The target is a PAS domain-containing protein from Alphaproteobacteria, and the sequence used here may be one domain of it. Its binding site combines the face of a helix with the edge of a neighboring strand.

Target sequence: MKHPSSRELFQYWTALRGHRPAPERDEVDPGALRKVLGDSFVLTYDSRNGHPFRLAGTRLCGLFCRELKGASFLDLWDGASRPMAESLVEGVADEVSGMVVGVLAETATEPPLPLELLLLPLAHRMSVHARMIGVLAPLQTPYWIGIEPVQRLGLGTFRNLSPRIAPSLVPTIPERRGRPALVVLEGGRTD

Starting design, a 65-residue minibinder: DDSDEITVTLTKKNAPKAIKDVIDILIERGADIRFIRLAERILKRAGEEIKKNGESVTLVFEFDD

This is the structural model for those sequences.
């Protein structure tokens, strides 16, 4: 994760859930997230209505130069990114696993703005298809934020949220059509 | 610090094979199973959209080591 707000929310969410798949929505304390609330949001999991924002922070709303509460999260995405964003939301809920996504924000007149999206499941009465919490925050702070509205989002990069390194270091891996890689295994430890 | 990435460009012609190749690479590199399932879901949805509109899409999958 590149953005401080994403790291803080993920650390809080991870601590809050403990050994459970996800924390309950009612356990989330806004006071504990005070510094990152401006970049944060809560979605209602509702495929028919495009997973509308239940809450959206002031800095996040500032990117779009409008309030987002009640707006469709999926309506922010355009072209092929919309159905992929839909699959992202459904997959995060179904797998009970968050994801970090590199996002490009498009405006009418300014260069594309790189954002980071963190999306995490929340349980409600033990259902993980009820709420989601996340961060959507700019990786740069151009002067026009809050002046020139972001009009649409594009998906680009999908990142694993399991930062733990396997118990052994993985040396340079033989290439297949790609590059040598180090691998991160879920359940491995880096302490 | 050390992260890996896989870049794939899906087209109407290559999408089924390219999706399989990405998933096979993620498995071989020991990526988290939930990340692999999420990636497969996203890739398959992108392939469905390409069948409808014919336009290519480029995706990047990055995982920490």
């Amino acid at each position: 994760m590149k953005h401080p707000s994403s790291r803080e929310l993920f650390q809080y969410w991870t601590a809050l859930r403990g050994h459970r798949p996800a924390p309950e929505r009612d356990e989330v304390d806004p006071g504990a997230l005070r510094k990152v609330l401006g970049d944060s949001f809560v979605l209602t999991y509702d495929s028919r209505n495009g997973h509308p924002f239940r809450l959206a922070g002031t800095r996040l709303c500032g990117l779009f130069c409008r309030e987002l509460k009640g707006a469709s999260f999926l309506d922010l995405w355009d072209g092929a990114s919309r159905p992929m964003a839909e699959s992202l939301v459904e997959g995060v809920a179904d797998e009970v696993s968050g994801m970090v996504v590199g996002v490009l924000a498009e405006t009418a007149t300014e260069p594309p703005l790189p954002l980071e999206l963190l999306l995490l499941p929340l349980a409600h009465r033990m259902s993980v298809h009820a709420r989601m919490i996340g961060v959507l925050a700019p990786l740069q702070t151009p002067y026009w934020i809050g002046i020139e509205p972001v009009q649409r989002l594009g998906l680009g990069t999908f990142r694993n949220l399991s930062p733990r390194i396997a118990p052994s270091l993985v040396p340079t891996i033989p290439e297949r059509r790609g590059r040598p890689a180090l691998v991160v295994l879920e359940g491995g430890r880096t302490d | 610090d050390d992260s890996d990435e896989i870049t794939v460009t899906l087209t109407k012609k290559n999408a089924p094979k390219a999706i399989k190749d990405v998933i096979d690479i993620l498995i071989e590199r020991g990526a988290d199973i939930r990340f692999i399932r999420l990636a497969e879901r996203i890739l398959k949805r992108a392939g469905e959209e390409i069948k409808k509109n014919g336009e290519s899409v480029t995706l990047v999958f990055e995982f920490d080591d």

Every structure and outcome here is a computer prediction, untested by experiment.

At the start, the binder's second helix sets F35, L38 and I42 against a largely nonpolar target surface that includes M84, L88, V92, M99 and F158. Alongside, binder R37, R41 and R45 form salt bridges with target E95, D94 and E86. The binder's second strand pairs its backbone with target G156, F158 and N160. Each variant is made from, and compared with, the best design so far, called the working design.

What happens when the binder's second helix takes the swaps I42->Y and R45->M? Predicted affinity falls sharply. Tyrosine keeps the isoleucine's contacts with target M84 and L88 but trades F158 for M99 and L185, in a different pose. Methionine gives up the salt bridge to target E86. Either the added bulk or the lost charge could be responsible, and neither swap is kept.

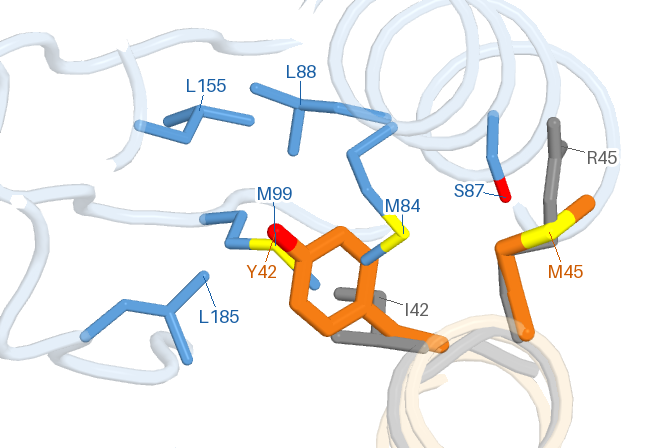
I42->Y and R45->M near target M84, S87, L88, M99 and L185, with the old binder laid onto the new pose, old side chains gray, new ones orange and target residues blue. Only one of the repeated predictions is pictured each time, with dashes for its possible hydrogen bonds; the discussion ignores those that don't recur across predictions.

How does the binder fare with V57->I and V60->R in its second strand? Predicted binding is improved, and this variant becomes the working design. Where valine 57 only grazes target M84, the longer isoleucine rests against both A80 and M84. Arginine 60 preserves the backbone pairing and adds a hydrogen bond to target T157. The pose shifts, and since the swaps come together, the gain cannot be assigned to either.

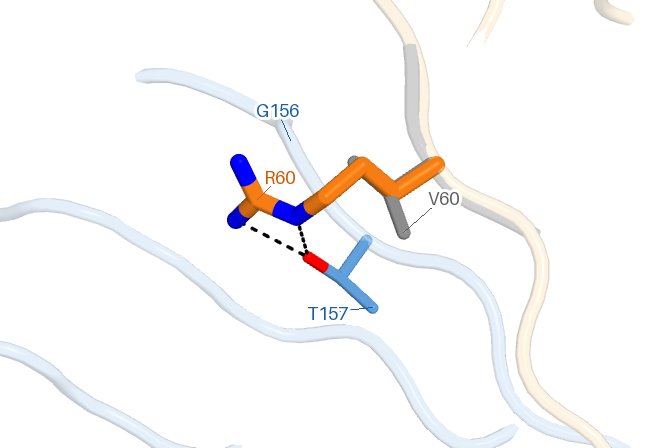
V60->R beside target G156 and T157, with the old binder laid onto the new pose.

What does F35->M do in the binder's second helix? Predicted affinity is much lower, so F35 stays. Its ring lies against target M99, F158, R159 and N160, whereas methionine meets target P180 through V183 in a different pose. A flexible chain is apparently a poor substitute for the broad, rigid ring.

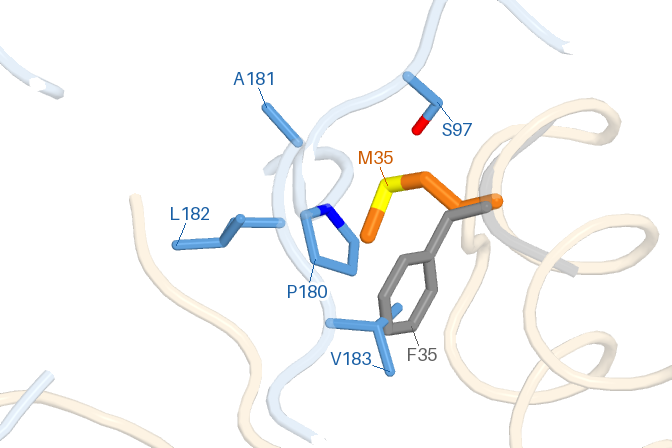
F35->M with target S97 and P180 through V183, overlaid in the new pose.

Farther along that helix, what follows from the charge reversal E49->R? Predicted binding is greatly reduced, and the swap is dropped. Glutamate touches target P83; arginine touches A80 and P83 and hydrogen-bonds to the backbone of G79. But the pose shifts, separating binder R41 from target S87 and breaking the backbone bond between binder R60 and target G156. These losses may outweigh the local gain.

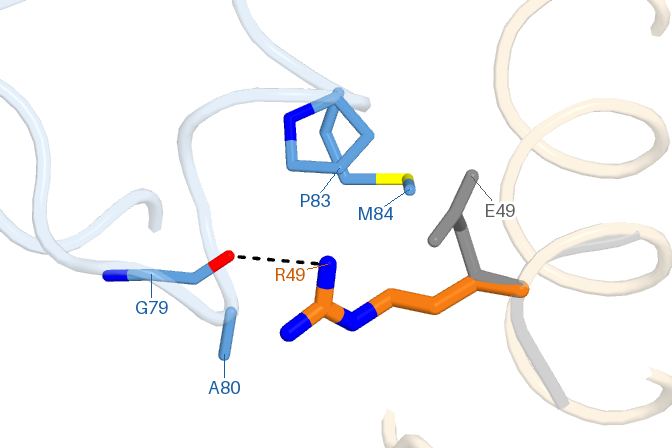
E49->R with target G79, A80, P83 and M84, overlaid in the new pose.

Does R29->F, in the binder's first helix, make a difference? Predicted binding is essentially unchanged, and R29 remains. Arginine only brushes target R164 and I165, and phenylalanine only R164, so neither seems to contribute much.

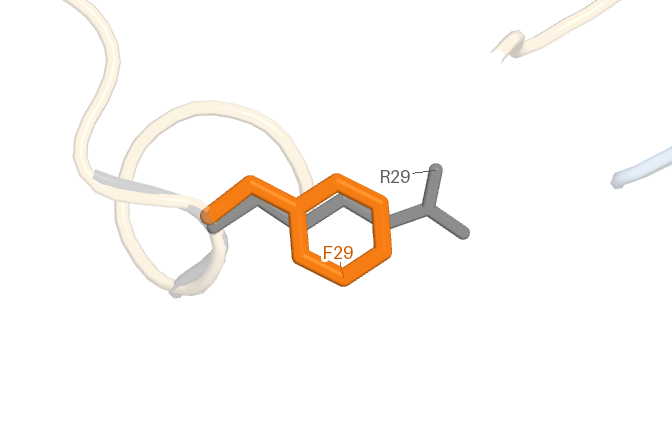
R29->F overlaid in the new pose, with no target residue close enough to draw.

What about D24->R in the same helix? Predicted affinity rises, and the swap joins the working design. Neither residue makes lasting contact with the target. As the pose shifts, however, binder D32 gains a backbone hydrogen bond to target N160, and binder D64 bonds to the backbones of target M1 and N160. The effect seems indirect, and the contacts do not show how it arises.

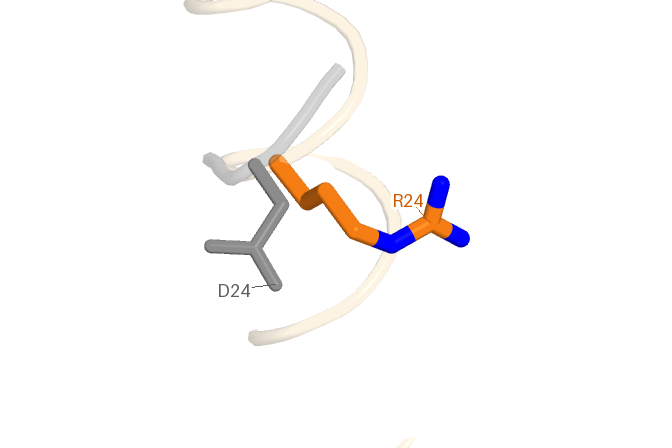
D24->R, with no target residue near enough to be shown.

How does the binder's pairing strand respond to R60->F? Predicted affinity stays about level, so R60 is retained. Phenylalanine loses the hydrogen bond to target T157 but lies against G156 and T157 and keeps the backbone bonds to G156 and F158. Valine, arginine and phenylalanine all support this pairing, which suggests that the backbone matters most here.

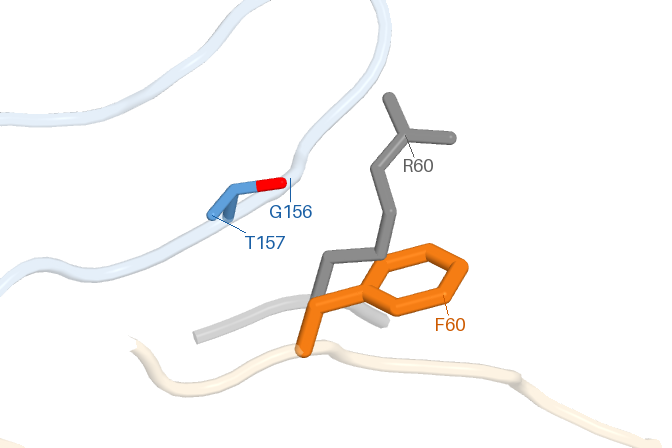
R60->F next to target G156 and T157.

At the binder's tail, what is the effect of D65->S? Predicted binding is about the same, and D65 stays. Serine forfeits the salt bridge to target R164 and finds no steady partner. Elsewhere, the shifted pose loses the hydrogen bonds of binder G30 and D32, while binder E62 gains contact with target R159. The terminal salt bridge appears dispensable.

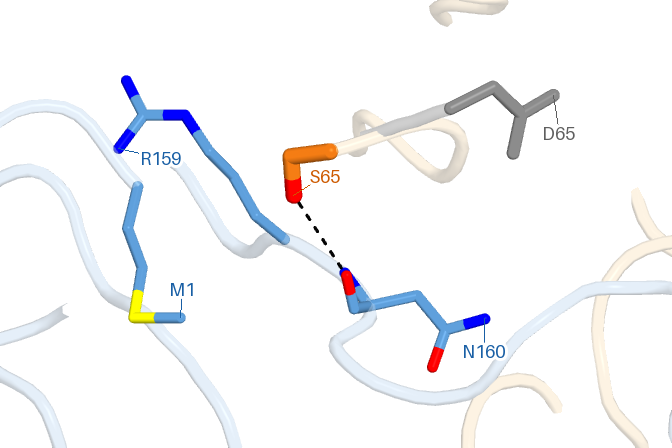
D65->S with target M1, R159 and N160, overlaid in the new pose.

What comes of combining F35->V and R41->K in the binder's second helix? Predicted affinity falls steeply, and both are discarded. The binder sits differently, with valine merely grazing target S97 in place of the ring's broad contact. Lysine stays near target S87 and G91 but lacks the arginine's salt bridge to D94. The earlier methionine variant makes the missing ring a likely cause, though lysine may share the blame.

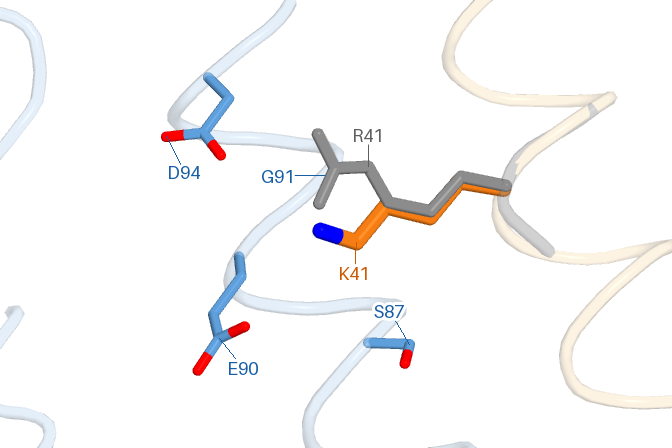
R41->K with target S87, E90, G91 and D94, overlaid in the new pose.

What does D32->P do in the loop before that helix? Predicted binding is reduced, so D32 is kept. Aspartate touches target S162 and makes a backbone hydrogen bond to N160, while proline hardly reaches N160. The backbone bond from binder G30 to target I165 and the salt bridge from binder D4 to target R164 also vanish. Proline restricts the backbone and has no amide hydrogen, which may suit this loop poorly.

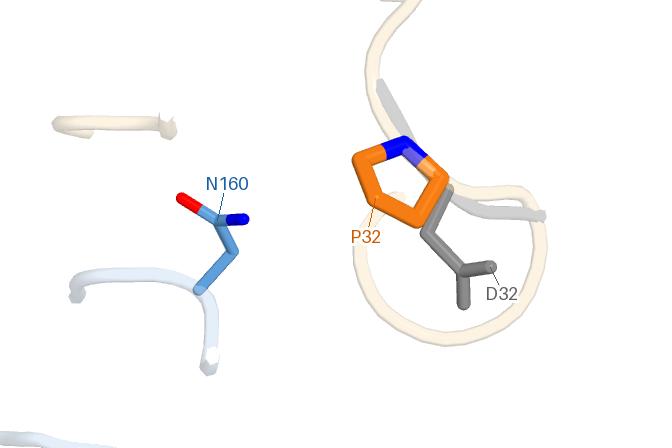
D32->P beside target N160, overlaid in the new pose.

What if E62->Q removes a charge from the binder's pairing strand? Predicted affinity hardly moves, and E62 remains. Glutamine replaces the salt bridge to target R159 with a hydrogen bond and preserves the backbone bonds to F158 and N160. A neutral polar partner seems to serve about as well as an acid.

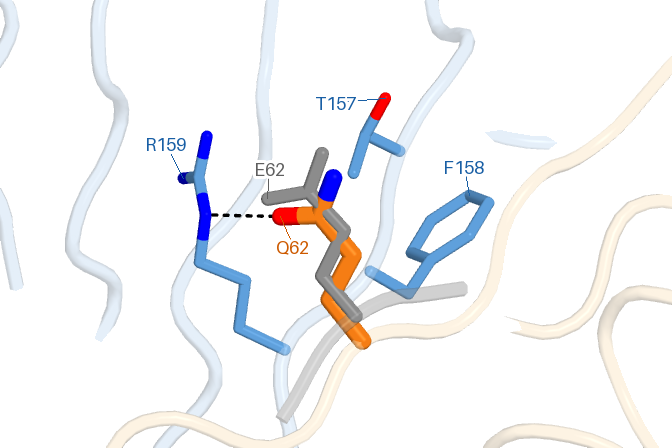
E62->Q alongside target T157, F158 and R159.

How does the binder's second helix take E49->I? Predicted affinity is lower, and the swap is set aside. Isoleucine touches target A80 and P83 just as glutamate does, but the pose shifts, and binder I42 and A46 lose contact with target M84. Both replacements at position 49 move the binder, hinting that glutamate helps seat the helix, although its own contacts do not explain how.

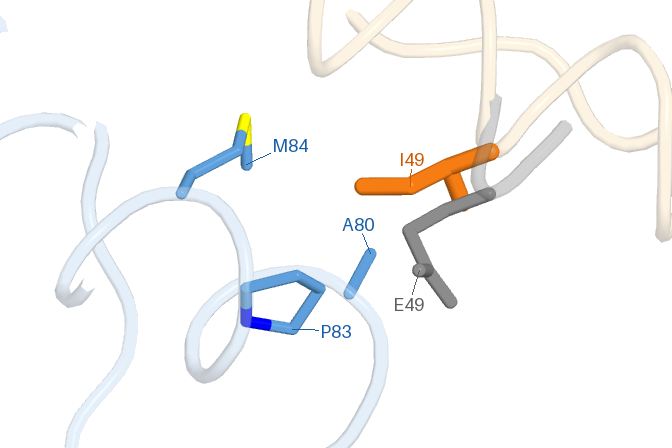
E49->I near target A80, P83 and M84.

Back in the binder's loop, what does A31->T bring? Predicted binding is strongly reduced, so alanine stays. Both residues only skim target N160, yet binder G30 and D32 lose their hydrogen bonds and binder D4 its salt bridge. The branched threonine may distort the loop. However, the same hydrogen bonds disappear with D65->S at no clear cost, so the contacts do not fully explain the size of the drop.

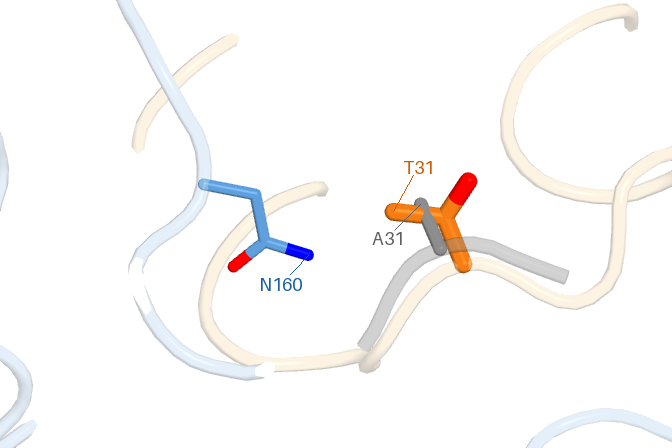
A31->T beside target N160, overlaid in the new pose.

What happens with L38->I, in the middle of the binder's second helix? Predicted affinity is higher, and the working design takes the swap. Isoleucine keeps the leucine's contacts with target G91, E95 and M99 and adds V92. In the shifted pose, binder I42 reaches target S87 as binder R45 leaves it, and binder L59 meets target F158. The two side chains are the same size, so the gain probably reflects a better-fitting shape.

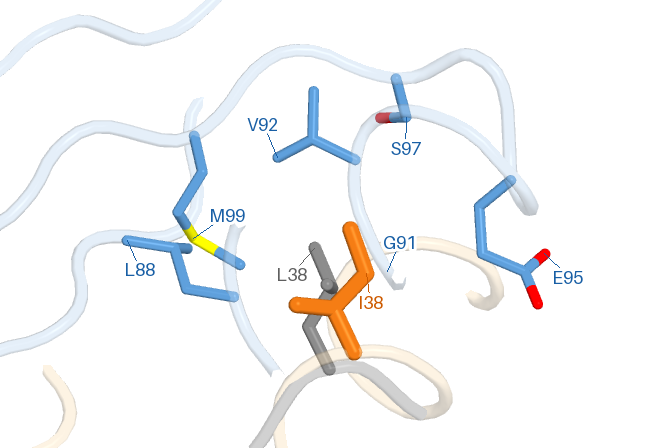
L38->I among target L88, G91, V92, E95, S97 and M99.

What does F63->Q do at the end of the binder's pairing strand? Predicted binding is roughly unchanged, and F63 stays. Both residues lie against target N160 and R164, and glutamine adds hydrogen bonds to N160 and the backbone of S162. Meanwhile, binder D32 loses its bond to target N160 and binder D65 its salt bridge, so gains and losses may cancel.

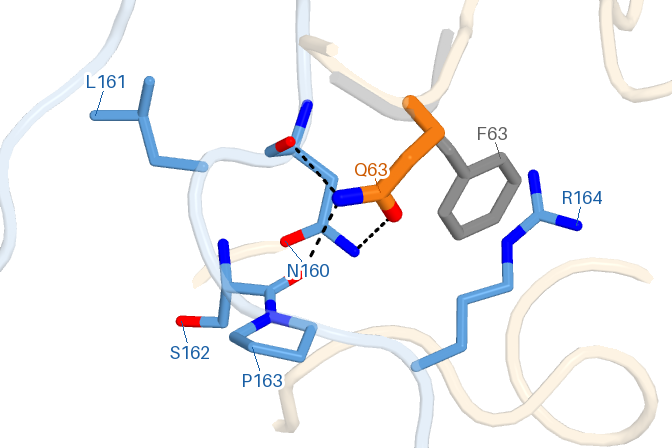
F63->Q with target N160 through R164.

The best design overall carries D24->R, L38->I, V57->I and V60->R. Its predicted affinity is far higher than that of the start, and its interface is modelled with confidence.

Final sequence: DDSDEITVTLTKKNAPKAIKDVIRILIERGADIRFIRIAERILKRAGEEIKKNGESITLRFEFDD

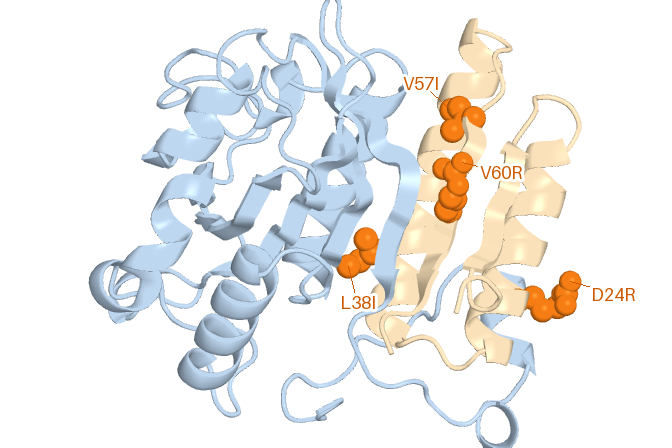
The whole final complex, with the target pale blue, the binder pale orange and side chains that differ from the start as orange spheres.

For this target, the predictions favor a helix covering the nonpolar surface, next to a strand paired with target G156, F158 and N160. On the binder, they favor an aromatic ring at 35 against target M99 and F158, and isoleucine at 38 against target V92 and M99. The best design also covers target M84 with I42 and I57 and faces the acidic target helix with arginines at 37, 41 and 45, though none of these is tested alone. Glutamate is preferred at binder position 49, and arginine at 24 appears to help indirectly.

Binder positions 60, 62 and 63 tolerate the alternatives tried, as do 29 and 65. The predictions disfavor removing the ring at 35, combining tyrosine at 42 with methionine at 45, placing arginine or isoleucine at 49, and putting threonine at 31 or proline at 32, in the loop that meets target N160 and I165.